Client: The site on this cysteine-rich CPCC domain-containing protein from Bacillota mixes aromatic and aliphatic side chains with charged groups and exposed loop backbone. How does an antibody Fv cover the greasy parts while giving the polar ones partners?

The target is: MKYTCPCCGYRTLGEEPPRTYDICEICFWEDDGIQFSDPDCIGGANIPSLRQAQKNFIVFGACEERCIEFVRKPNEKDEKDPNWKRIDFQVLK

The starting Fv is: VH: QVQLVESGGGVVQPGRSLRLSCAASGFTSPPKEMHWVRQAPGKGLEWVAVIDIIRDKTYSVDSVKGRFTISRDNSKNTLFLQMNSLRAEDTAVYYCAKARRGRGGSSSLPVWGQGTTVTVSS VL: QSVLTQPPSVSAAPGQKVTISCSGSSSNIGSYGVSWYQQLPGTAPKLLIYDNSYRPSGIPDRFSGSKSGTSTTLGITGLQTGDEADYYCGTYDSSGYRMVFGGGTKLTVL

Predicted structure:
């Protein structure tokens, strides 16, 4: 069973967040309980905040630029959680 | 379930080499930062080395610098410690550990392997 | 010779409270988040506390951490015989990726 990545919305995590330390294979976000609870927390397990990482994923397909070489693109076998929503829809204007 | 398993320990004479391995499993992606920590018989924990694949950096404690090299394979699922010019004081249980980077840059070690024993004696 | 100083041993009876201190300097505890580790006999260390006071999942709230200046304290309440172990503090001692550990404290539950 796979669980929803809070950064990209795909069901990639092997355990249910928070505080699993699992890393999403699509966007490379690492599950961090502090950054999960406070989406503006910078410098936890991930350098960007969750809010910024969600924007980064839309722009270049990874939670941060340094992670681009470690990710993969989603494909037809990947399941996106229909209940997942991005925190800030207006940031990309 | 995430898991780390060390191997490659053994009994060797001073001046010889060993290569330790740490297999990571249950992670959906390679861990970002990995450490080696050792513990001599009856002694405390001593940090040995770190590799950070995001920052592309490695560091090691001064007592092993030039003798030990931390590395990872191309898949990033296996961590290595190449130990050259071994000395009696390198006798210890060697643990690999996955780090969590904290605020301010300090890491903690939430996942540890079971350890592999290195004994350096004549 | 550890840069972080811990008492070599502490003891208390079952059900009691114990604290374990760890003293450092402005170059380590005073600047960086502290972690605490439990090592049961014959096992690998286990993370109890990170970033001074946070518990990972599965660690009961009778374990607590605090930091003041260049000192940090692990608190254990409701002591059980299964808490008998060695305890280590850990943090960075300088900029970069250099971890240091305290010398360890043996907890005996009498």
């Amino acid at each position: 069973m796979k669980y929803t990545c809070p950064c990209c919305g795909y069901r990639t995590l092997g355990e249910e967040p928070p505080r699993t330390y699992d890393i999403c294979e699509i966007c490379f976000w690492e599950d961090d309980g502090i950054q999960f609870s406070d989406p503006d927390c910078i410098g936890g397990a991930n350098i960007p905040s969750l809010r910024q990482a969600q924007k980064n994923f839309i722009v270049f397909g990874a939670c941060e630029e340094r992670c681009i070489e470690f990710v993969r693109k989603p494909n037809e076998k990947d399941e996106k959680d229909p209940n997942w929503k991005r925190i800030d829809f207006q940031v990309l204007k | 379930q995430v898991q780390l398993v060390e191997s490659g320990g053994g009994v060797v004479q001073p001046g010889r080499s060993l290569r330790l391995s740490c297999a990571a499993s249950g992670f959906t992606s390679p861990p970002k930062e990995m450490h080696w920590v050792r513990q001599a018989p009856g002694k405390g924990l001593e940090w040995v080395a770190v590799i950070d694949i995001i920052r592309d950096k490695t560091y090691s404690v001064d007592s092993v610098k030039g003798r030990f090299t931390i590395s990872r394979d191309n898949s990033k699922n296996t961590l290595f410690l190449q130990m050259n010019s071994l000395r009696a004081e390198d006798t210890a249980v060697y643990y690999c550990a996955k780090a969590r980077r904290g605020r301010g840059g300090s890491s903690s070690l939430p996942v540890w392997g079971q350890g592999t024993t290195v004994t350096v004696s004549s | 010779q550890s840069v972080l100083t811990q008492p070599p041993s502490v003891s208390a009876a079952p059900g009691q409270k114990v604290t374990i201190s760890c003293s450092g300097s402005s170059s380590n505890i005073g600047s960086y988040g502290v972690s605490w580790y439990q090592q049961l006999p014959g096992t690998a260390p286990k993370l109890l506390i990170y970033d001074n006071s946070y518990r990972p999942s599965g660690i009961p709230d009778r374990f607590s951490g605090s930091k003041s200046g260049t000192s940090t304290t692990l608190g254990i309440t409701g002591l059980q015989t299964g808490d008998e172990a060695d305890y280590y503090c850990g943090t960075y001692d300088s900029s970069g990726y250099r971890m240091v550990f305290g010398g360890g404290t043996k907890l005996t539950v009498l």

Consultant: We can weigh that mutation by mutation. All structures and binding effects here are computed predictions, not measurements. Numbering runs sequentially along each chain rather than following an antibody scheme.

Client: What does heavy-chain S29W/I53L with light-chain P56F do?

Consultant: S29 hydrogen-bonds to the backbone of target I23, C24 and E25 and lies against I23 and F28. I53 meets target F70, and P56 grazes target Y21. The trial is predicted to be deleterious, with no reliable binding pose. Tryptophan may not fit the serine's niche, though the mutations are not separated.

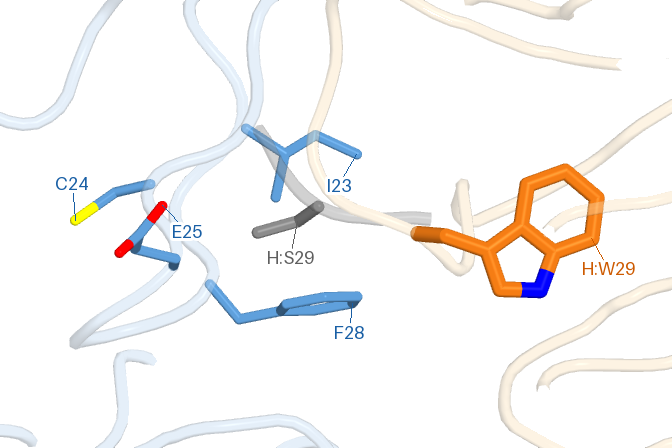
Heavy-chain S29W is laid onto the earlier pose, with the old side chain gray, the new one orange, and target I23, C24, E25 and F28 blue. The close-ups each come from a single predicted structure, whose polar contacts are dashed; the text goes by what most predictions agree on, which may be fewer bonds.

Client: And heavy-chain K32I?

Consultant: The lysine rests on target F28 and hydrogen-bonds to N46. The modelled interaction gets weaker, and the Fv's placement becomes uncertain. Isoleucine offers hydrocarbon but no polar tip, which this position probably needs.

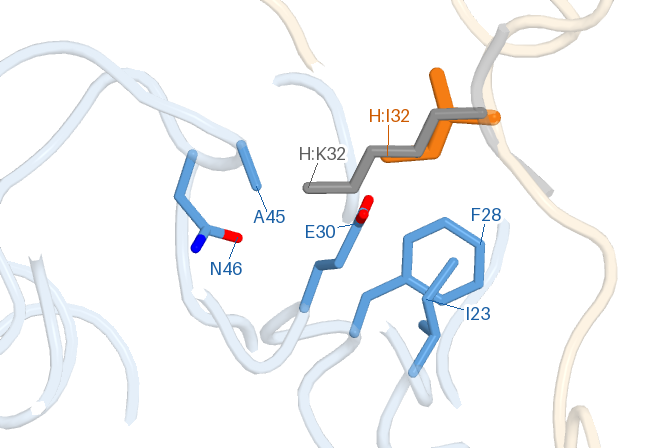
Heavy-chain K32I is shown with target I23, F28, E30, A45 and N46.

Client: How about light-chain Y54S?

Consultant: The tyrosine leans on target I34. Replacing it is expected to reduce affinity. No dependable pose emerges, but serine is plausibly too small to cover that surface.

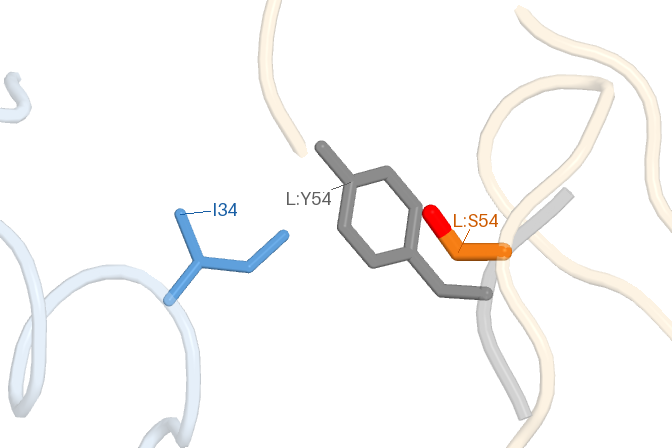
Light-chain Y54S appears beside target I34.

Client: What happens with heavy-chain P30L?

Consultant: The proline sits against target F28. The modelled interface deteriorates, leaving no trustworthy geometry. Leucine is also hydrophobic, so proline's compact shape or its restraint on the loop may be what counts.

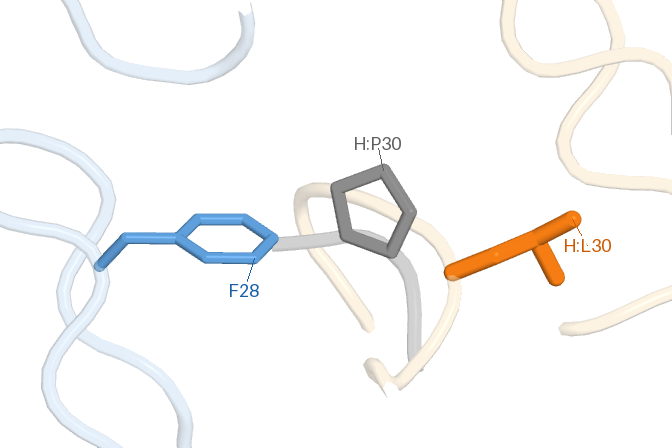
Heavy-chain P30L is drawn with target F28.

Client: And heavy-chain S29A/P30A/K32R together?

Consultant: These CDR-H1 residues all touch target F28, while S29 bonds to target backbone and K32 to target N46. The combination is predicted to be deleterious, so the starting Fv remains the working design. The pose is unresolved; losing the hydroxyl, loosening the loop or enlarging the cation could each contribute.

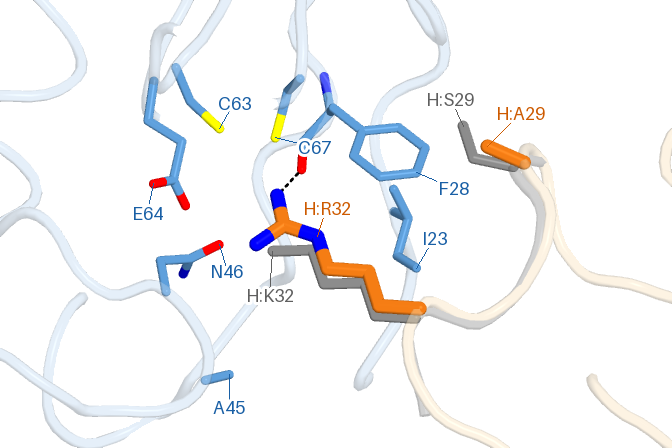
Heavy-chain K32R and S29A are shown with target residues including I23, F28, A45 and N46.

Client: What about heavy-chain T28Y?

Consultant: The threonine hydrogen-bonds to target D22 and the backbone of I23. The modelled interface improves, and T28Y enters the working design. The tyrosine lies against target K2 and G14. Meanwhile heavy-chain K32 gains contact with target I23, a salt bridge to E30 and a hydrogen bond to A45's backbone. The benefit may come partly from reseating the loop.

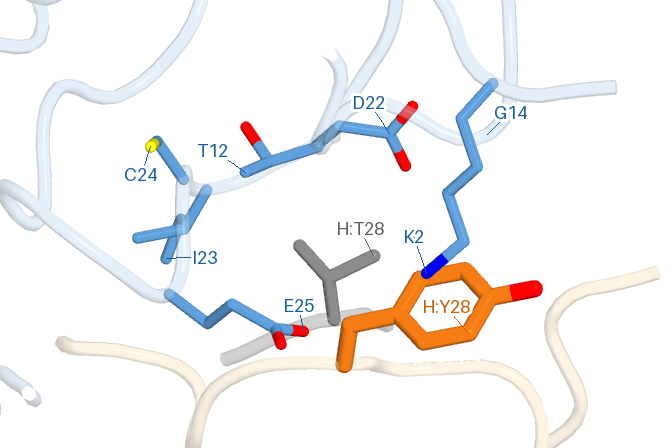
Heavy-chain T28Y appears with target residues including K2, G14, D22 and I23.

Client: How does heavy-chain R100H fare?

Consultant: This CDR-H3 arginine now hydrogen-bonds to the backbone of target T20 and D31 and touches Y21, E30 and A45. The mutation is expected to reduce affinity and is dropped. Histidine contacts target Y21 and D32 and hydrogen-bonds to E30, but heavy-chain K32 loses its bridge to that glutamate. That loss may outweigh the contacts gained elsewhere in CDR-H1.

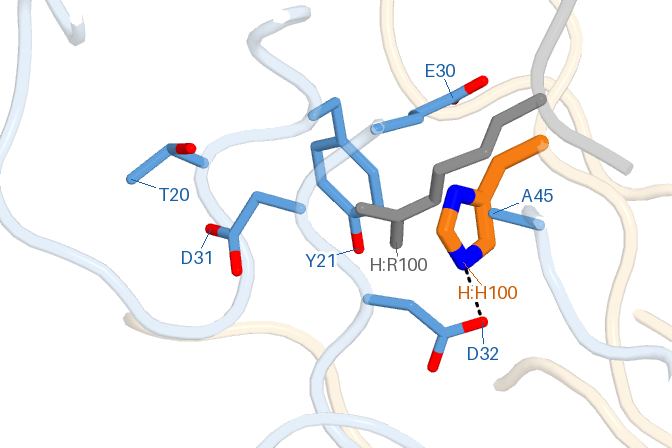
Heavy-chain R100H is shown with target T20, Y21, E30, D31, D32 and A45.

Client: And heavy-chain R100H/R103N with light-chain Y50D?

Consultant: R100 starts with those same partners, R103 touches target C41, and the framework residue Y50 has no consistent partner. The modelled interaction gets stronger, and all three mutations join the working design. H100 meets target Y21, E30 and D32, hydrogen-bonding to E30. N103 rests on target I34, and D50 hydrogen-bonds to target Y21. Heavy-chain R55 also settles on target I47, away from the like charge of R66. Since R100H alone is unfavorable, one or both companions probably make the difference.

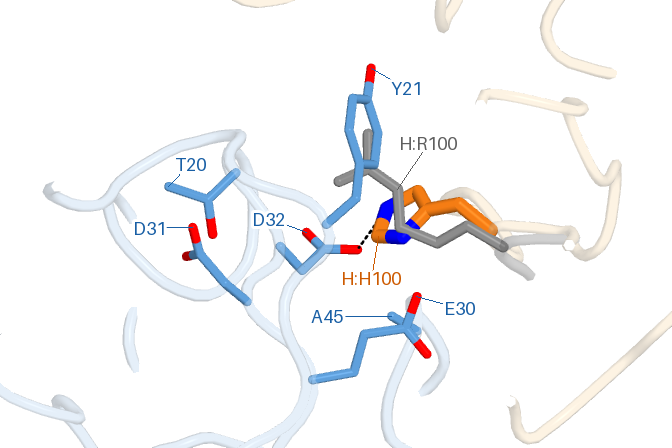
Heavy-chain R100H is drawn among target residues including Y21, E30 and D32.

Client: What does the reversal, heavy-chain H100R, do here?

Consultant: The histidine lies among target Y21, E30 and D32. Restoring arginine is predicted to be strongly deleterious, so H100 stays. Arginine touches target Y21 and A45 and forms a salt bridge with D32, but heavy-chain K32 loses its bond to target A45's backbone. The preference apparently depends on the surroundings, and in both single swaps the less favored residue disturbs K32.

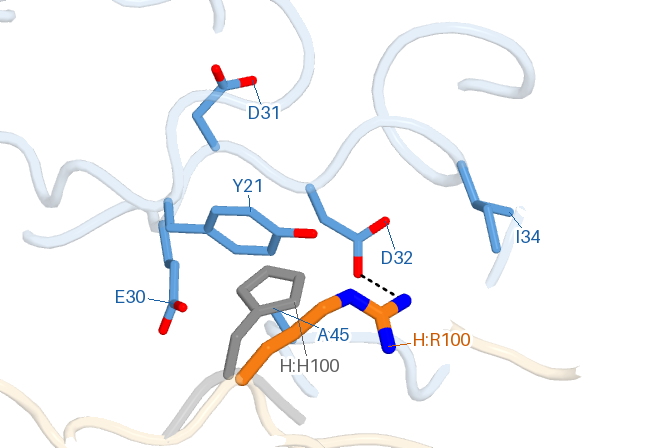
Heavy-chain H100R appears with target residues including Y21, E30, D32 and A45.

Client: What about heavy-chain I54Q?

Consultant: This CDR-H2 isoleucine nestles against target F28, R66 and F70. The modelled interface deteriorates sharply. Glutamine hydrogen-bonds to target A45's backbone and touches I47, while its own backbone bonds to R66. Contacts shift elsewhere too, with heavy-chain S29 losing its bonds to target I23 and E25. The new polar contacts seem a poor exchange for covering the aromatic patch.

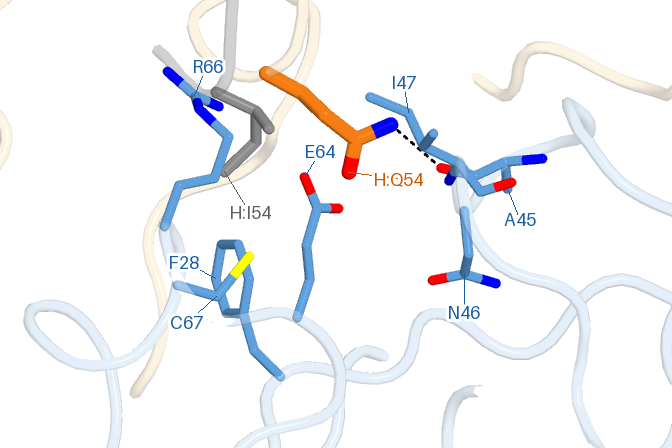
Heavy-chain I54Q is shown with target residues including F28, A45, I47 and R66.

Client: And heavy-chain P110Q?

Consultant: The proline touches target Y21. This mutation is predicted to be beneficial and is carried into the working design. Glutamine keeps that contact and adds a hydrogen bond to target T20's backbone. This apparently compensates for heavy-chain H100 letting go of target E30 and D32.

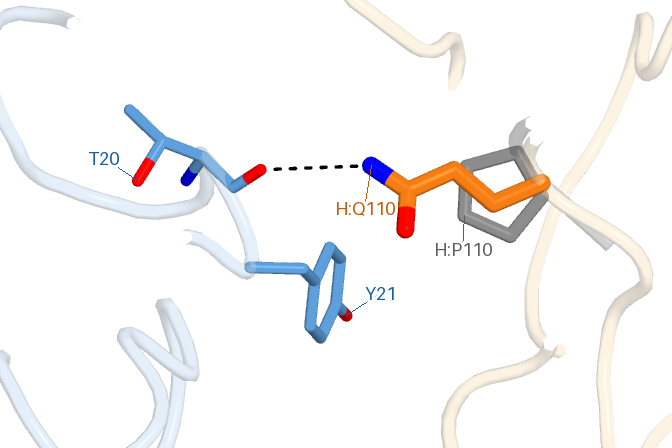
Heavy-chain P110Q is drawn beside target T20 and Y21.

Client: How about heavy-chain S29Y/K32S with light-chain Y54V?

Consultant: S29 bonds to the backbone of target I23 and E25. K32 spans target I23, F28, E30, A45 and N46, and Y54 now rests on target R19. The trial is expected to reduce affinity greatly, and no credible pose remains. Crowding at position 29 and losing the lysine's reach are plausible causes, but neither is isolated.

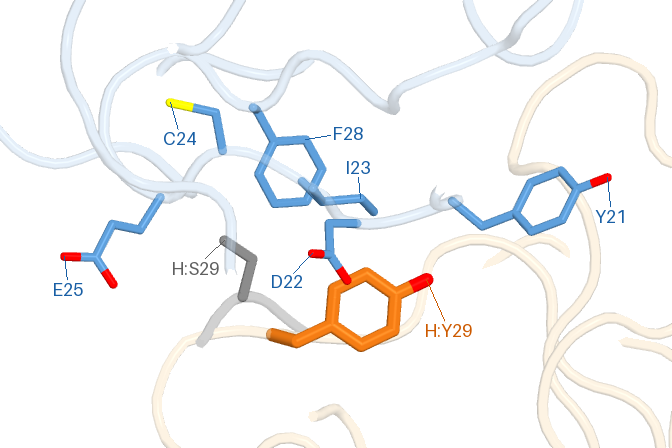
Heavy-chain S29Y appears with target residues including I23, C24, E25 and F28.

Client: And heavy-chain K32L/A99G with light-chain Y54G?

Consultant: K32 holds that same network, A99 only brushes target E30, and Y54 covers target R19. The modelled interaction gets much weaker, without a settled arrangement to inspect. Leucine cannot form the salt bridge, and the glycines may make their loops too flexible.

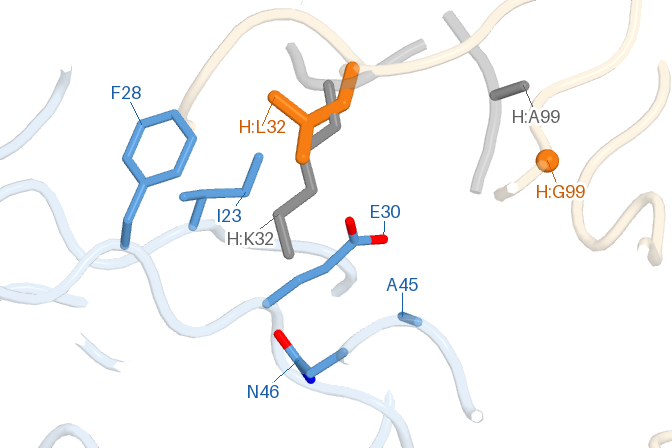
Heavy-chain K32L and A99G are shown with target I23, F28, E30, A45 and N46.

Client: What follows from heavy-chain Y28T/H100R with light-chain D50Y?

Consultant: Y28 lies on target K2 and H100 on target Y21, while D50 forms a salt bridge with target R19 and a hydrogen bond with Y21. Reverting them is predicted to be highly deleterious. Threonine only skims the target, and R100 and Y50 simply rest against target Y21. Heavy-chain K98, N103 and Q110 all lose bonds to target backbone, suggesting that the polar network depends on its neighbors.

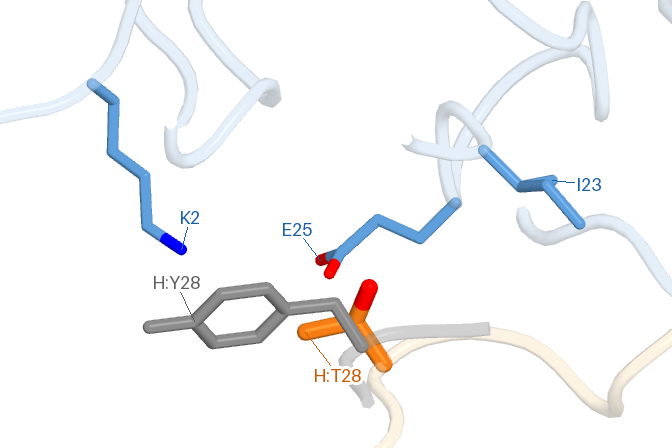
Heavy-chain Y28T is drawn with target K2, I23 and E25.

Client: What about heavy-chain Y28N/I53V/R55N?

Consultant: The original residues touch target K2, F70 and I47, respectively. The modelled interface deteriorates markedly. N28 hydrogen-bonds to target D22 and T12's backbone, N55 bonds to target R66, and V53 scarcely reaches target F70. Heavy-chain H100 regains its acidic partners, but heavy-chain P30 leaves target F28 and heavy-chain Q110 loses target T20. The added hydrogen bonds probably cannot repay the lost packing.

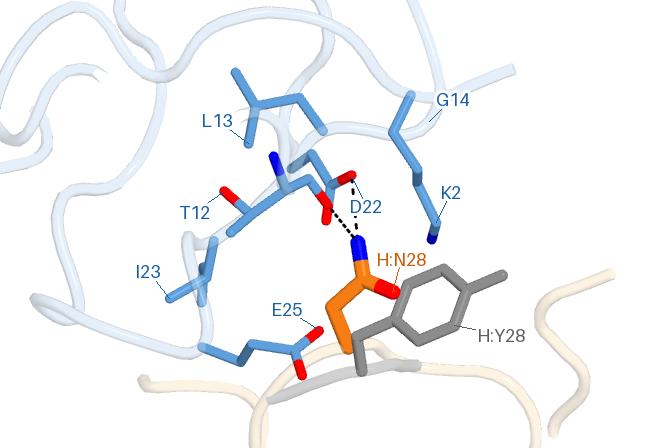
Heavy-chain Y28N appears with target residues including K2, T12 and D22.

Client: And heavy-chain Y28W/K32R/R101V?

Consultant: Y28 contacts target K2, K32 bridges to target E30 within its wider network, and R101 touches target G44 and pairs backbone to backbone with A45. The set is expected to reduce affinity substantially. W28 and V101 preserve their predecessors' contacts. R32 keeps target F28, A45 and N46 but loses I23 and E30, making it the likeliest cause, although it is not tried alone.

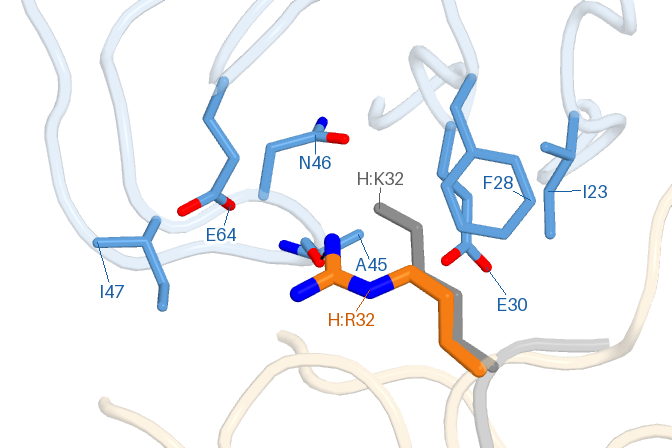
Heavy-chain K32R is shown with target residues including I23, F28, E30 and N46.

Client: Which design comes out best overall?

Consultant: It carries heavy-chain T28Y/R100H/R103N/P110Q and light-chain Y50D. Its modelled interface is far better than the starting one and is predicted with confidence.

Its sequence is: VH: QVQLVESGGGVVQPGRSLRLSCAASGFYSPPKEMHWVRQAPGKGLEWVAVIDIIRDKTYSVDSVKGRFTISRDNSKNTLFLQMNSLRAEDTAVYYCAKAHRGNGGSSSLQVWGQGTTVTVSS VL: QSVLTQPPSVSAAPGQKVTISCSGSSSNIGSYGVSWYQQLPGTAPKLLIDDNSYRPSGIPDRFSGSKSGTSTTLGITGLQTGDEADYYCGTYDSSGYRMVFGGGTKLTVL

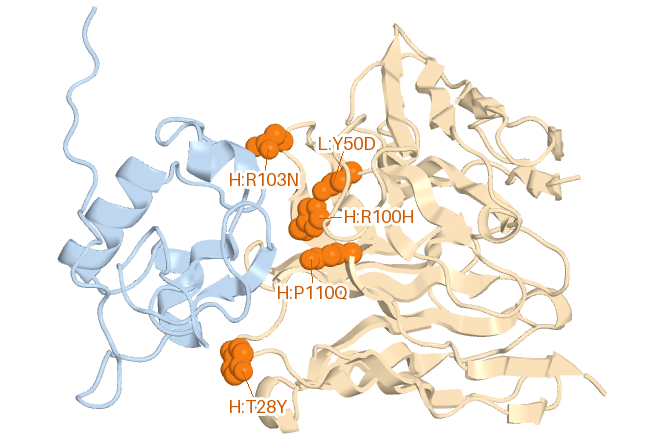
The whole final complex shows the target in pale blue and the binder in pale orange, with side chains that differ from the start as orange spheres.

Client: So what does this target want from a binder?

Consultant: The predictions favor hydrophobic cover for target F28 and F70, supplied by heavy-chain P30, I53 and I54. Beside that patch, they favor a small hydroxyl at heavy-chain 29 for the exposed backbone, tyrosine at heavy-chain 28 against target K2, and lysine at heavy-chain 32, whose stem packs while its tip reaches target E30, A45 and N46.

Around target R19, T20 and Y21, they favor polar partners: glutamine at heavy-chain 110, and aspartate at light-chain 50 in combination with heavy-chain H100 and N103. Light-chain Y54 adds aromatic cover, heavy-chain K98 pairs with target E30, and the backbone of heavy-chain 101 holds target A45.

They disfavor shrinking light-chain Y54, replacing heavy-chain P30 or K32, and trading hydrophobic packing for extra hydrogen bonds. Bulk at heavy-chain 29 also looks unfavorable, though that evidence comes only from combined mutations.